# Side chain swaps in a minibinder for a VCBS repeat-containing protein

The target was a VCBS repeat-containing protein from Alphaproteobacteria, or possibly one domain of it.

Target sequence: MDGKLMPRIILIQMVTIMLATLPTSGFASSPLAAQKLSQAQSTCTTSGGKFDAGQAVQHMDVNGDGQDDLIIDADQFSCSTAPNMFRGTGGSELTIKVGDVVIEELAQRWEIIDLFYHKLLLLGRHGGFCKQPGFVACFEALVFHEGAWQTVGPRD

Starting minibinder: QKMLSPEELKKSLIRLLRFIKENDNFDKDEIDELIREIEEKEEKSEEKMMEFLRKMPKKIEKAFGLRDPDFLKEP

Folding the sequences together gives this model.
């Protein structure tokens, strides 16, 4: 009895200590960032490539509340064996987390700008997002307001 | 959040117009004229400059479909 209890108690404590001491340097800011980077790295290394996250993980206030939010810009990812692994004709995945709200947008380009009392998320997107042929690039603007991202243009 | 200064607002409006200009479905000459109008506007009064700059989103809205006035409201 003591031998079985002793190994199980030691294993539980060792696992707890190991979890507490695990380095999180590349993923210190968010479990979501860790998940996105790990998935991308696995995809790249499975192809035999070297993964580089670049400056994909960014921290900035996207809604003007004075608290930094999380951005994961997959356009910054690279894989040595496939330079366009993370880019398609519709662009790359842009992930934004504000509190508990997470969006994932496919965008060719994006910016955050200040306009009057708000911050705007600007997206350059594939024409399908504007009900146009795919070769017609389109523009979309969003604001985080009242706990959700809202489209502020163009409409219809 | 605090209202931008006139200079900061000019920069933001120009950045918005440049972002829109990269879309192929808009008239680039029309966008360039709006940018030029903003860059060349001279007002001695900061209040008059802000009054001018507050009209620019409505011109952009009309031309390019930014149609939610809530993003212009004071929080």
């Amino acid at each position: 009895m003591d031998g079985k209890l002793m190994p199980r108690i030691i294993l539980i404590q060792m696992v707890t200590i190991m979890l507490a001491t695990l380095p999180t340097s590349g993923f210190a800011s968010s479990p979501l960032a860790a998940q996105k980077l790990s998935q991308a790295q696995s995809t790249c290394t499975t192809s035999g490539g070297k993964f580089d996250a670049g400056q994909a993980v960014q921290h900035m206030d996207v809604n003007g509340d004075g608290q930094d939010d999380l951005i994961i810009d997959a356009d910054q990812f690279s894989c040595s064996t496939a330079p366009n692994m993370f880019r398609g004709t519709g662009g790359s995945e842009l992930t934004i987390k504000v509190g508990d709200v997470v969006i994932e947008e496919l965008a060719q380009r994006w910016e955050i700008i200040d306009l009057f009392y708000h911050k705007l998320l600007l997206l350059g997107r594939h024409g399908g997002f504007c009900k146009q042929p795919g070769f017609v690039a389109c523009f979309e603007a969003l604001v985080f307001h009242e706990g959700a991202w809202q489209t502020v243009g163009p409409r219809d | 959040q605090k209202m931008l200064s006139p200079e900061e607002l000019k920069k933001s409006l120009i950045r918005l117009l440049r972002f829109i200009k990269e879309n192929d479905n808009f008239d680039k000459d029309e966008i360039d004229e709006l940018i030029r109008e903003i860059e060349e506007k001279e007002e001695k009064s900061e209040e008059k400059m802000m009054e001018f700059l507050r009209k620019m989103p409505k011109k952009i809205e009309k031309a390019f479909g930014l149609r939610d006035p809530d993003f212009l409201k004071e929080p």

The site lay across several of the target's beta strands and their neighboring loops. The binder's first helix covered a hydrophobic patch formed by target I113, L122 and F139, bordered by the charged R109 and E111. Target L115, F116 and Y117, where a strand ran into a loop, met the binder's first and third helices and both ends of its chain. The binder's long C-terminal loop also reached target H118, V152 and R155. The binder had 75 residues, so every number above that belongs to the target.

Each change in binding described here came from how a structure prediction model rated that variant's interface, so structures and outcomes alike were computed rather than measured.

## 1. S12L

S12L was predicted to diminish binding sharply relative to the starting design. From the binder's first helix, S12 had made a hydrogen bond to the backbone of target D114. Leucine has no hydroxyl to make that bond and needs more room, so it was probably a poor fit so close to the target's main chain. That remained an inference, because the variant could not be placed reliably on the target. The swap was dropped.

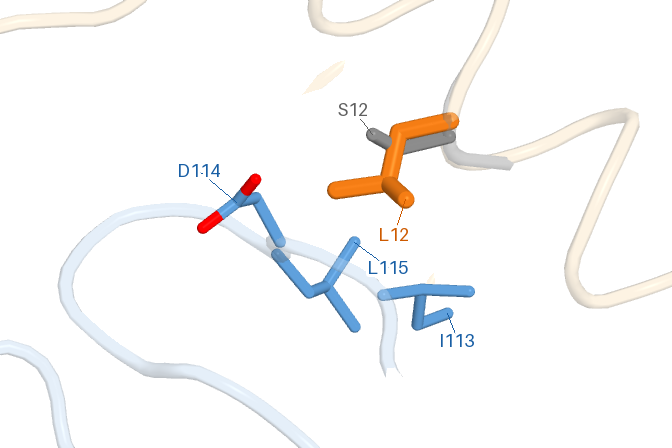
S12L laid onto the earlier design's pose, with the old side chain in gray, the new one in orange, and target I113, D114 and L115 in blue. Here and below, any dashes link polar atoms that lie close in one sampled model; the text follows the consensus of the predictions, so the two can differ.

## 2. L9F + D24Y

Together, L9F + D24Y were predicted to be very harmful. Binder L9, in the first helix, had rested against target F116, while the loop residue D24 had only grazed F135 and A137. Both swaps brought in large aromatic rings, and either might have crowded its surroundings. With no trustworthy model of the complex, the cause could not be traced, and the starting design stayed in place.

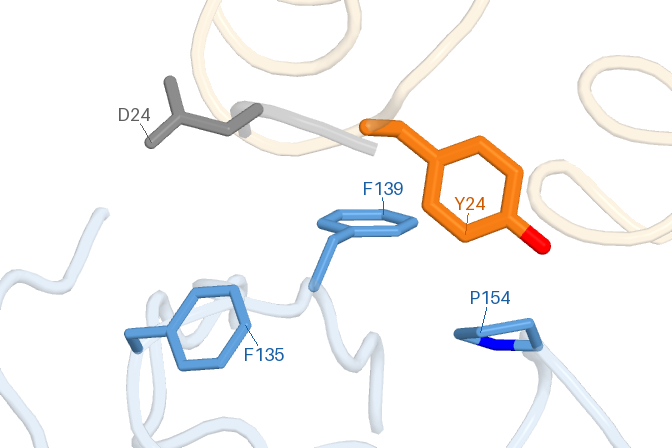
D24Y laid onto the earlier design's pose, with target F135, F139 and P154.

## 3. F19Q + E22Y

Predicted binding fell steeply with F19Q + E22Y. Near the end of the first helix, binder F19 had nestled among target R109, W110, E111, L122, L123, G124 and F139, its backbone hydrogen-bonded to R109. Binder E22 had leaned on that same arginine and formed a salt bridge with it.

Glutamine is a polar substitute for a broad hydrophobic ring, and tyrosine lacks glutamate's negative charge. Losing the ring was a plausible cause, but the swaps came together and the variant's pose was uncertain. Neither was kept.

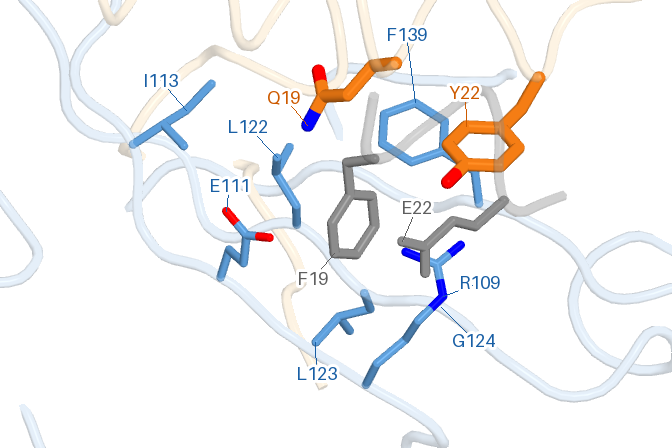
F19Q + E22Y laid onto the earlier design's pose, with target residues including R109, E111, L122 and F139.

## 4. E74P

E74P was predicted to be harmless, though no help either. In the binder's tail, E74 had touched target Y117, and proline touched both Y117 and F116. Elsewhere, binder E61 gained a salt bridge and G65 a backbone hydrogen bond, both with target R155, while L16 lost contact with F139 and R54 with F116. These gains and losses may have canceled out. The starting design remained the best design so far.

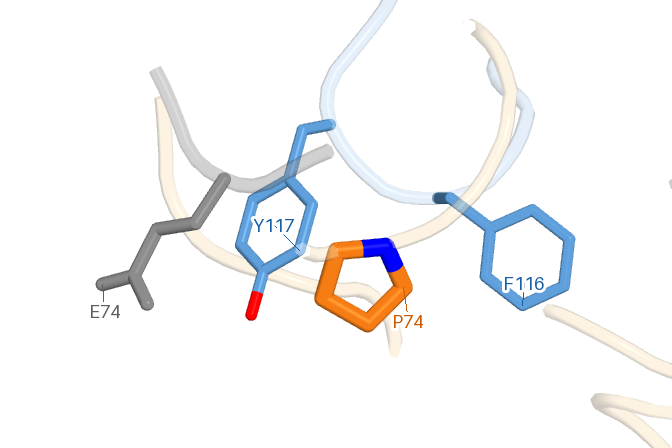
E74P beside target F116 and Y117.

## 5. R15Y + R54I

The pair R15Y + R54I was predicted to diminish binding greatly. Binder R15, in the first helix, had lain against target I113 and formed a salt bridge with E111. R54, in the third helix, had contacted F116.

No dependable pose emerged for the variant. A stiff tyrosine ring might have fitted badly at 15, or a beta-branched isoleucine might have sat awkwardly at 54, but this design could not distinguish those possibilities or show that either positive charge was needed. Both swaps were discarded.

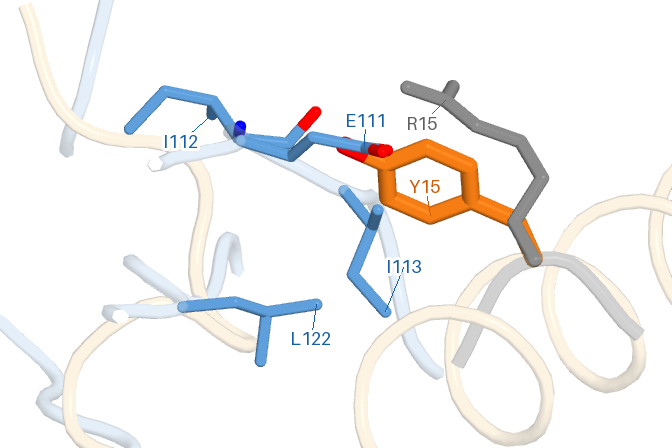
R15Y laid onto the earlier design's pose, with target E111, I112, I113 and L122.

## 6. G65V

G65V was predicted to be severely harmful. The glycine, in the binder's C-terminal loop, had only brushed target G153 and P154, and the valine variant had no convincing pose, so the contacts explained little. Glycine can adopt backbone angles and enter gaps that valine cannot, and the loop may have needed that freedom to lie along the target. G65 was retained.

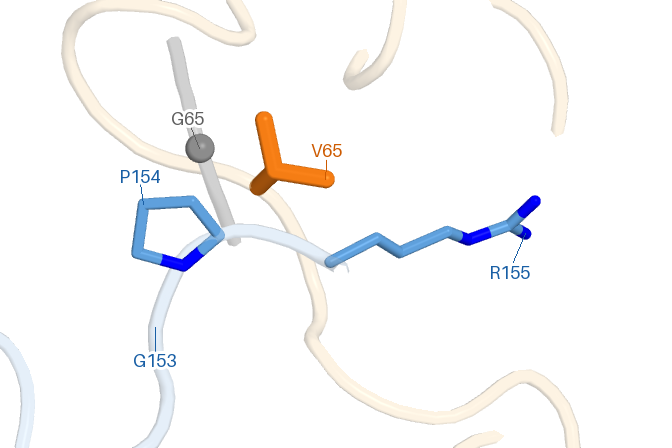
G65V with target G153, P154 and R155.

## 7. P69L

P69L was predicted to boost binding greatly. Binder P69 had made no consistent contact with the target, whereas leucine reached V152. Its neighbors in the C-terminal loop gained contacts too: L66 with target P154, and F71 with V143 and H145.

Leucine offered a hydrophobic partner for the target's valine, and removing proline's backbone constraint may also have let the loop settle against the strands. This became the best design so far, and P69L was carried forward.

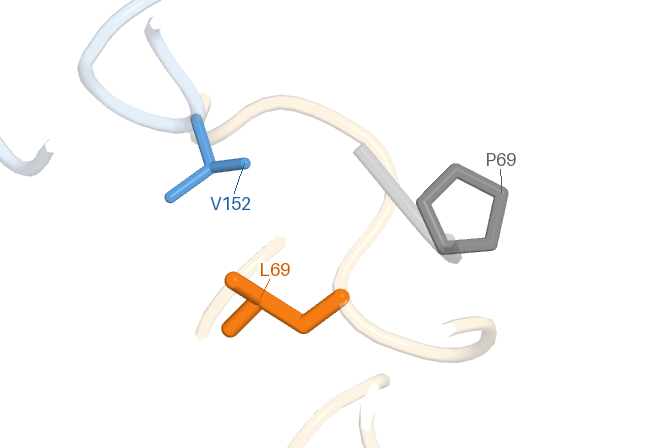
P69L next to target V152.

## 8. D24S + R54E

Added to P69L, D24S + R54E was predicted to be helpful. Binder position 24 still only skimmed the target, shifting from F135, V136 and A137 to A137, C138 and F139. Glutamate at 54 lay against F116, as arginine had.

The clearer change was at binder N23, which picked up a hydrogen bond to target R109 (also seen in the starting design), a contact with G124 and a main-chain hydrogen bond with F139. Meanwhile, R109 lost its hydrogen bond to the backbone of binder F19 and its salt bridge with E22. A small, neutral serine may have let the loop sit closer, although the benefit could not be assigned to either swap alone. Both were carried forward in the new best design so far.

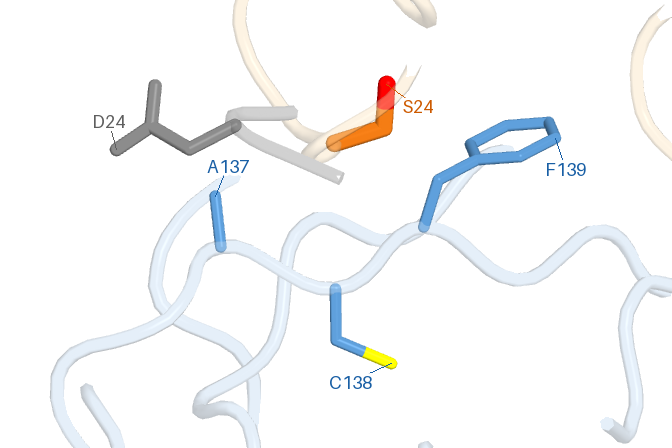
D24S, with the old binder laid onto the new pose, near target A137, C138 and F139.

## 9. E74R

With E74R, predicted binding was essentially unchanged. In the best design so far, binder E74 used its backbone to hydrogen-bond to target H118, and arginine did the same. A bond made by the main chain can survive a change of side chain, which probably explained why reversing the charge mattered so little. The swap was not adopted.

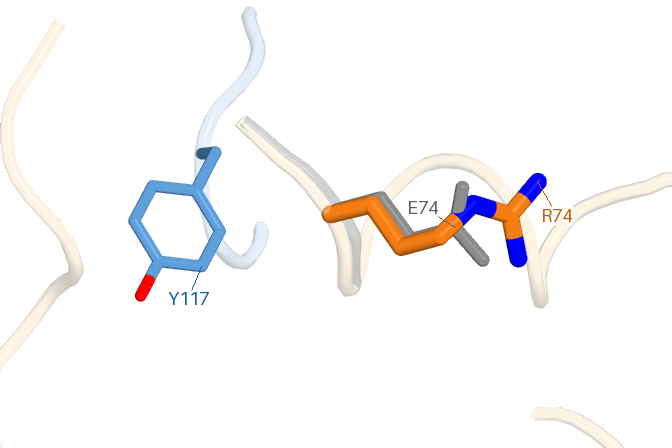
E74R near target Y117.

## 10. P57F

P57F was predicted to boost binding. In the third helix, proline had touched target F116, and phenylalanine extended that contact to L115. Binder L4 gained both packing and a backbone hydrogen bond with F116, and the backbone of G65 bonded to that of R155, although L13 lost its contact with L115.

The larger ring likely covered this hydrophobic part of the target more fully, and replacing a proline may also have eased strain in the helix. P57F joined D24S, R54E and P69L in the best design so far.

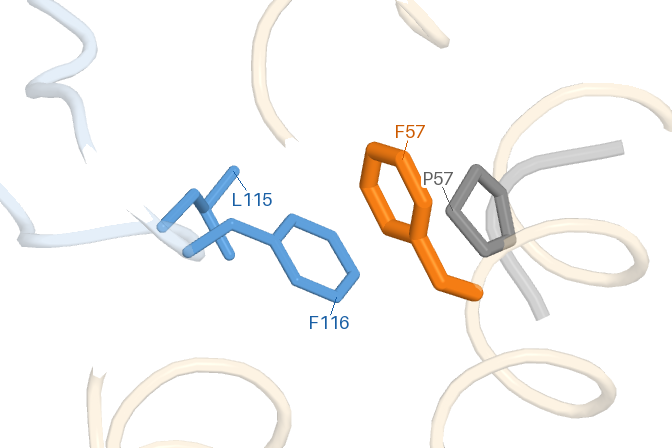
P57F with target L115 and F116.

## 11. R15H

R15H was predicted to be neutral. Arginine had packed against target E111 and I113 and formed a salt bridge with E111. Histidine kept the packing and made a hydrogen bond to E111 instead, while binder F26 lost touch with F139. A polar partner for the glutamate apparently served about as well as a salt bridge. With nothing gained, R15 stayed.

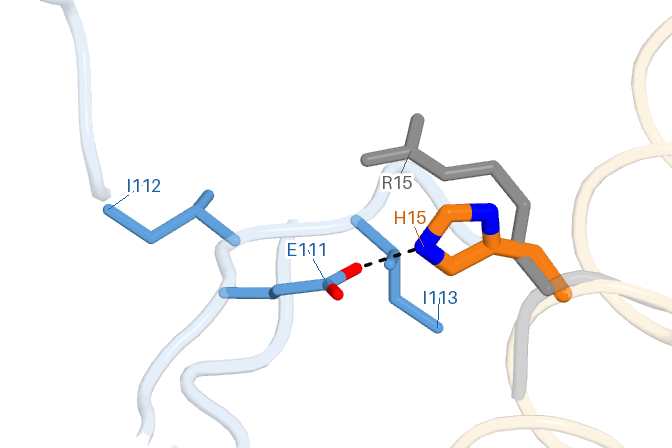
R15H alongside target E111, I112 and I113.

## 12. L9M

Swapping in L9M made no real difference to predicted binding. Leucine had contacted target F116, and methionine reached L115 as well, but binder L4 stopped packing against F116. Flexible, hydrophobic and close to leucine in size, methionine seemed to redistribute the packing without improving it. The swap was left out.

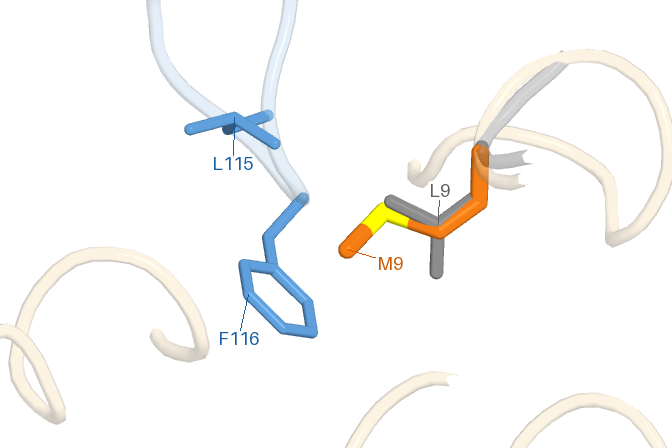
L9M beside target L115 and F116.

## 13. M3P + S24N

The combination M3P + S24N was predicted to be harmful. Near the binder's N-terminus, M3 had touched target F116 and Y117, and proline held on to Y117 alone. Binder S24 by now rested against F139, and asparagine did likewise.

The lost F116 contact, a stiffer backbone at position 3 or extra bulk at 24 could each have contributed, and the paired swaps left the question open. Neither was carried forward.

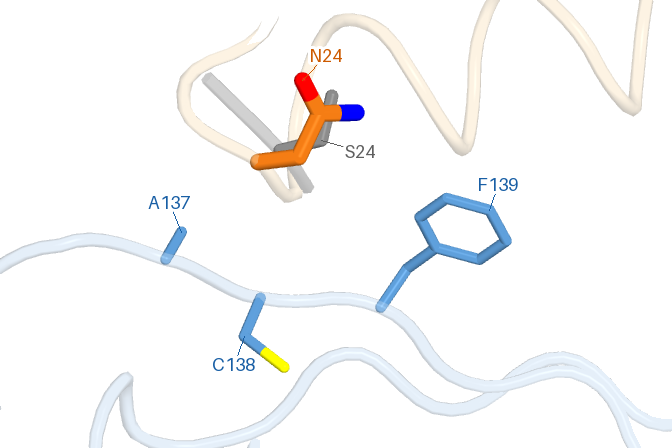
S24N with target A137, C138 and F139.

## 14. L4F

L4F was predicted to be harmless. In the N-terminal loop, binder L4 had lain along target D114, L115 and F116 and shared a backbone hydrogen bond with F116. Phenylalanine kept only the packing against F116, and binder M3 lost its contact with that residue. The contacts did not explain why these losses cost so little. The best design so far kept its leucine.

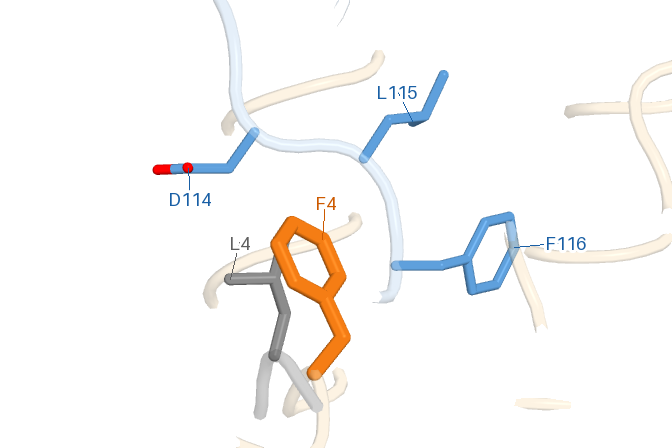
L4F near target D114, L115 and F116.

## 15. L4W

Predicted binding held steady with L4W. Like leucine, tryptophan contacted target D114, L115 and F116, and it also made a hydrogen bond to the F116 backbone. Elsewhere, binder M3 came away from F116 and Y117, and F19 from F139. There appeared to be room for a large ring, but any benefit may have been offset by those losses. The swap was not kept.

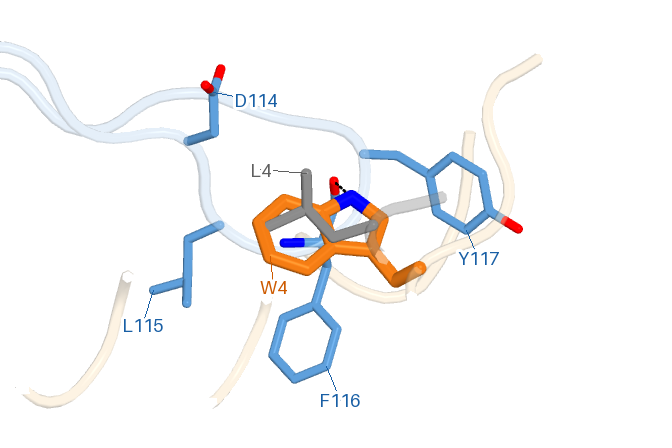
L4W with target D114, L115, F116 and Y117.

## 16. L4M

L4M was predicted neither to boost nor to diminish binding. Methionine preserved leucine's packing against target D114, L115 and F116, but lacked the backbone hydrogen bond. Taken with the two aromatic swaps, this suggested that binder position 4 accepted hydrophobic side chains of quite different shapes. Leucine again remained.

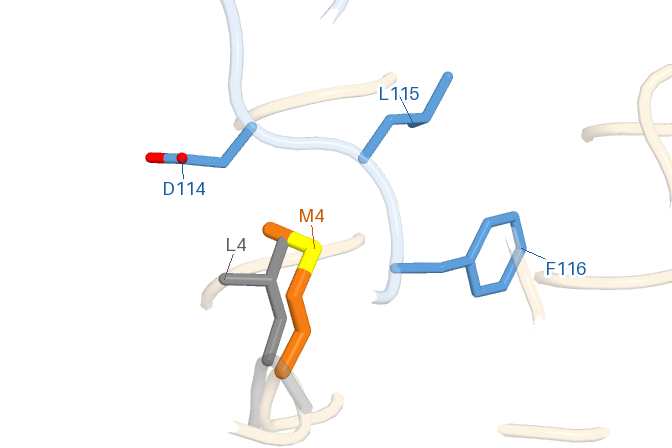
L4M alongside target D114, L115 and F116.

## 17. E74K

E74K had no appreciable effect on predicted binding and was set aside. Lysine maintained the backbone hydrogen bond to target H118 that glutamate had made. As with arginine, the result suggested that this part of the target was indifferent to the charge at binder position 74.

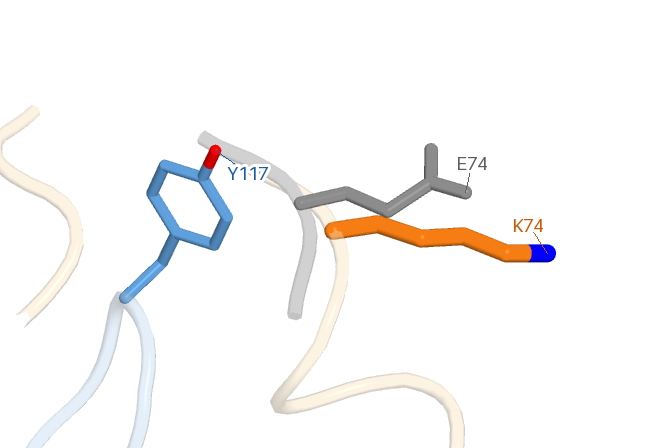
E74K next to target Y117.

## 18. K73R

The swap K73R was predicted to leave binding much as it was. Lysine and arginine both lay against target F116 from the binder's tail, as their similarly long, flexible side chains might suggest. Binder F71 gained a contact with H118 while R67 stopped packing against V152, apparently an even trade. K73 was retained.

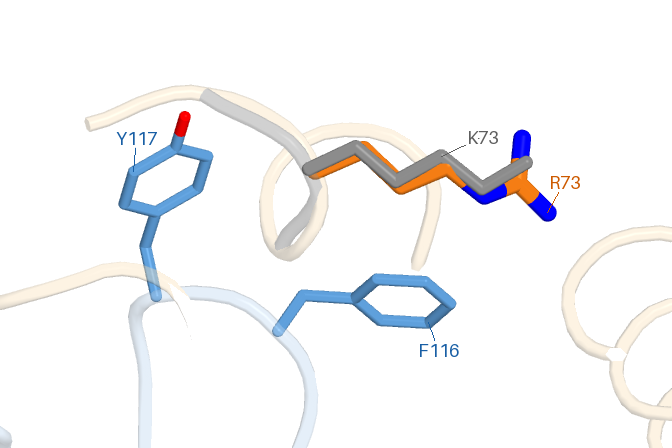
K73R with target F116 and Y117.

## 19. P75M

P75M was predicted to be harmless but brought no advantage. The binder's C-terminal residue touched target Y117 whether it was proline or methionine. Either can present a nonpolar surface to an aromatic ring, and the longer side chain found no new partner. The swap was not adopted.

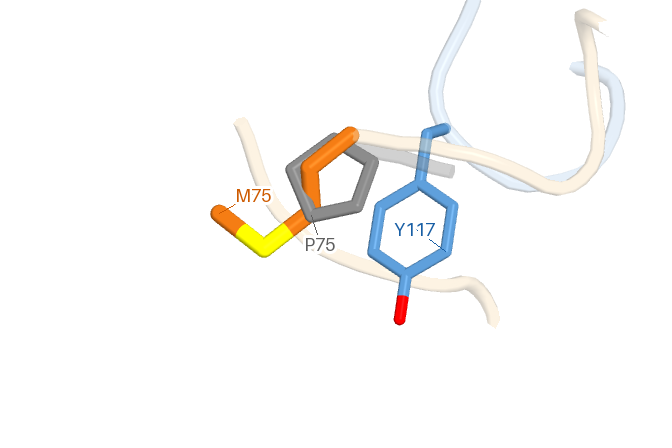
P75M beside target Y117.

## The best design overall

Design 10, carrying D24S + R54E + P57F + P69L, finished as the best. Its interface was modeled with confidence, and it was predicted to bind far better than the starting design.

Final sequence: QKMLSPEELKKSLIRLLRFIKENSNFDKDEIDELIREIEEKEEKSEEKMMEFLEKMFKKIEKAFGLRDLDFLKEP

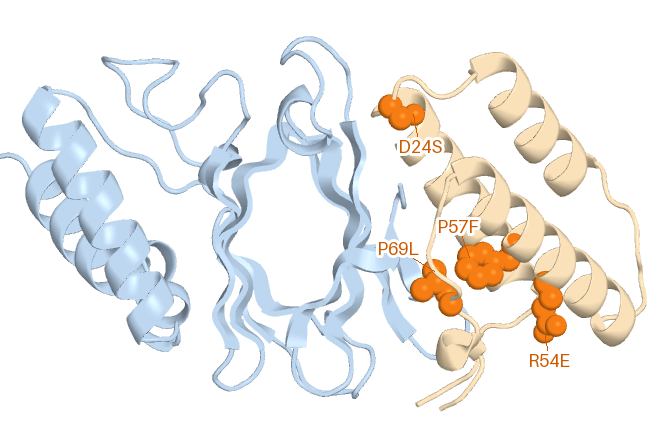
The whole final complex, with the target in pale blue, the binder in pale orange and the side chains that differ from the start as orange spheres.

## What this target wants from a binder

The predictions favored a first helix that set hydrophobic side chains at binder positions 16, 19 and 20 against the target's I113, L122 and F139 patch, with the ring of F19 reaching most widely. Polar residues flanked them: a small hydrogen-bonding serine at 12 for the D114 backbone, arginine or histidine at 15 for E111, and N23 for R109 and the backbone of C138 and F139.

They also favored more hydrophobic coverage in two places. Leucine at binder position 69, against target V152, gave the largest predicted gain, with F71 settling nearby on V143 and H145. Phenylalanine at 57 helped at target L115 and F116, a surface it shared with binder L4, L9 and L72. Serine at 24 and glutamate at 54 were favored as a pair. Position 4 accepted varied hydrophobic residues, position 9 accepted methionine, and the swaps tried at 73 to 75 made little difference.

The clearest things to avoid, according to the predictions, were leucine in place of binder S12 and valine in place of G65, both positions that seemed to need a small residue. L9F + D24Y, F19Q + E22Y and R15Y + R54I were strongly disfavored, and M3P + S24N less severely, though each of those warnings applied to the pair rather than to either swap alone.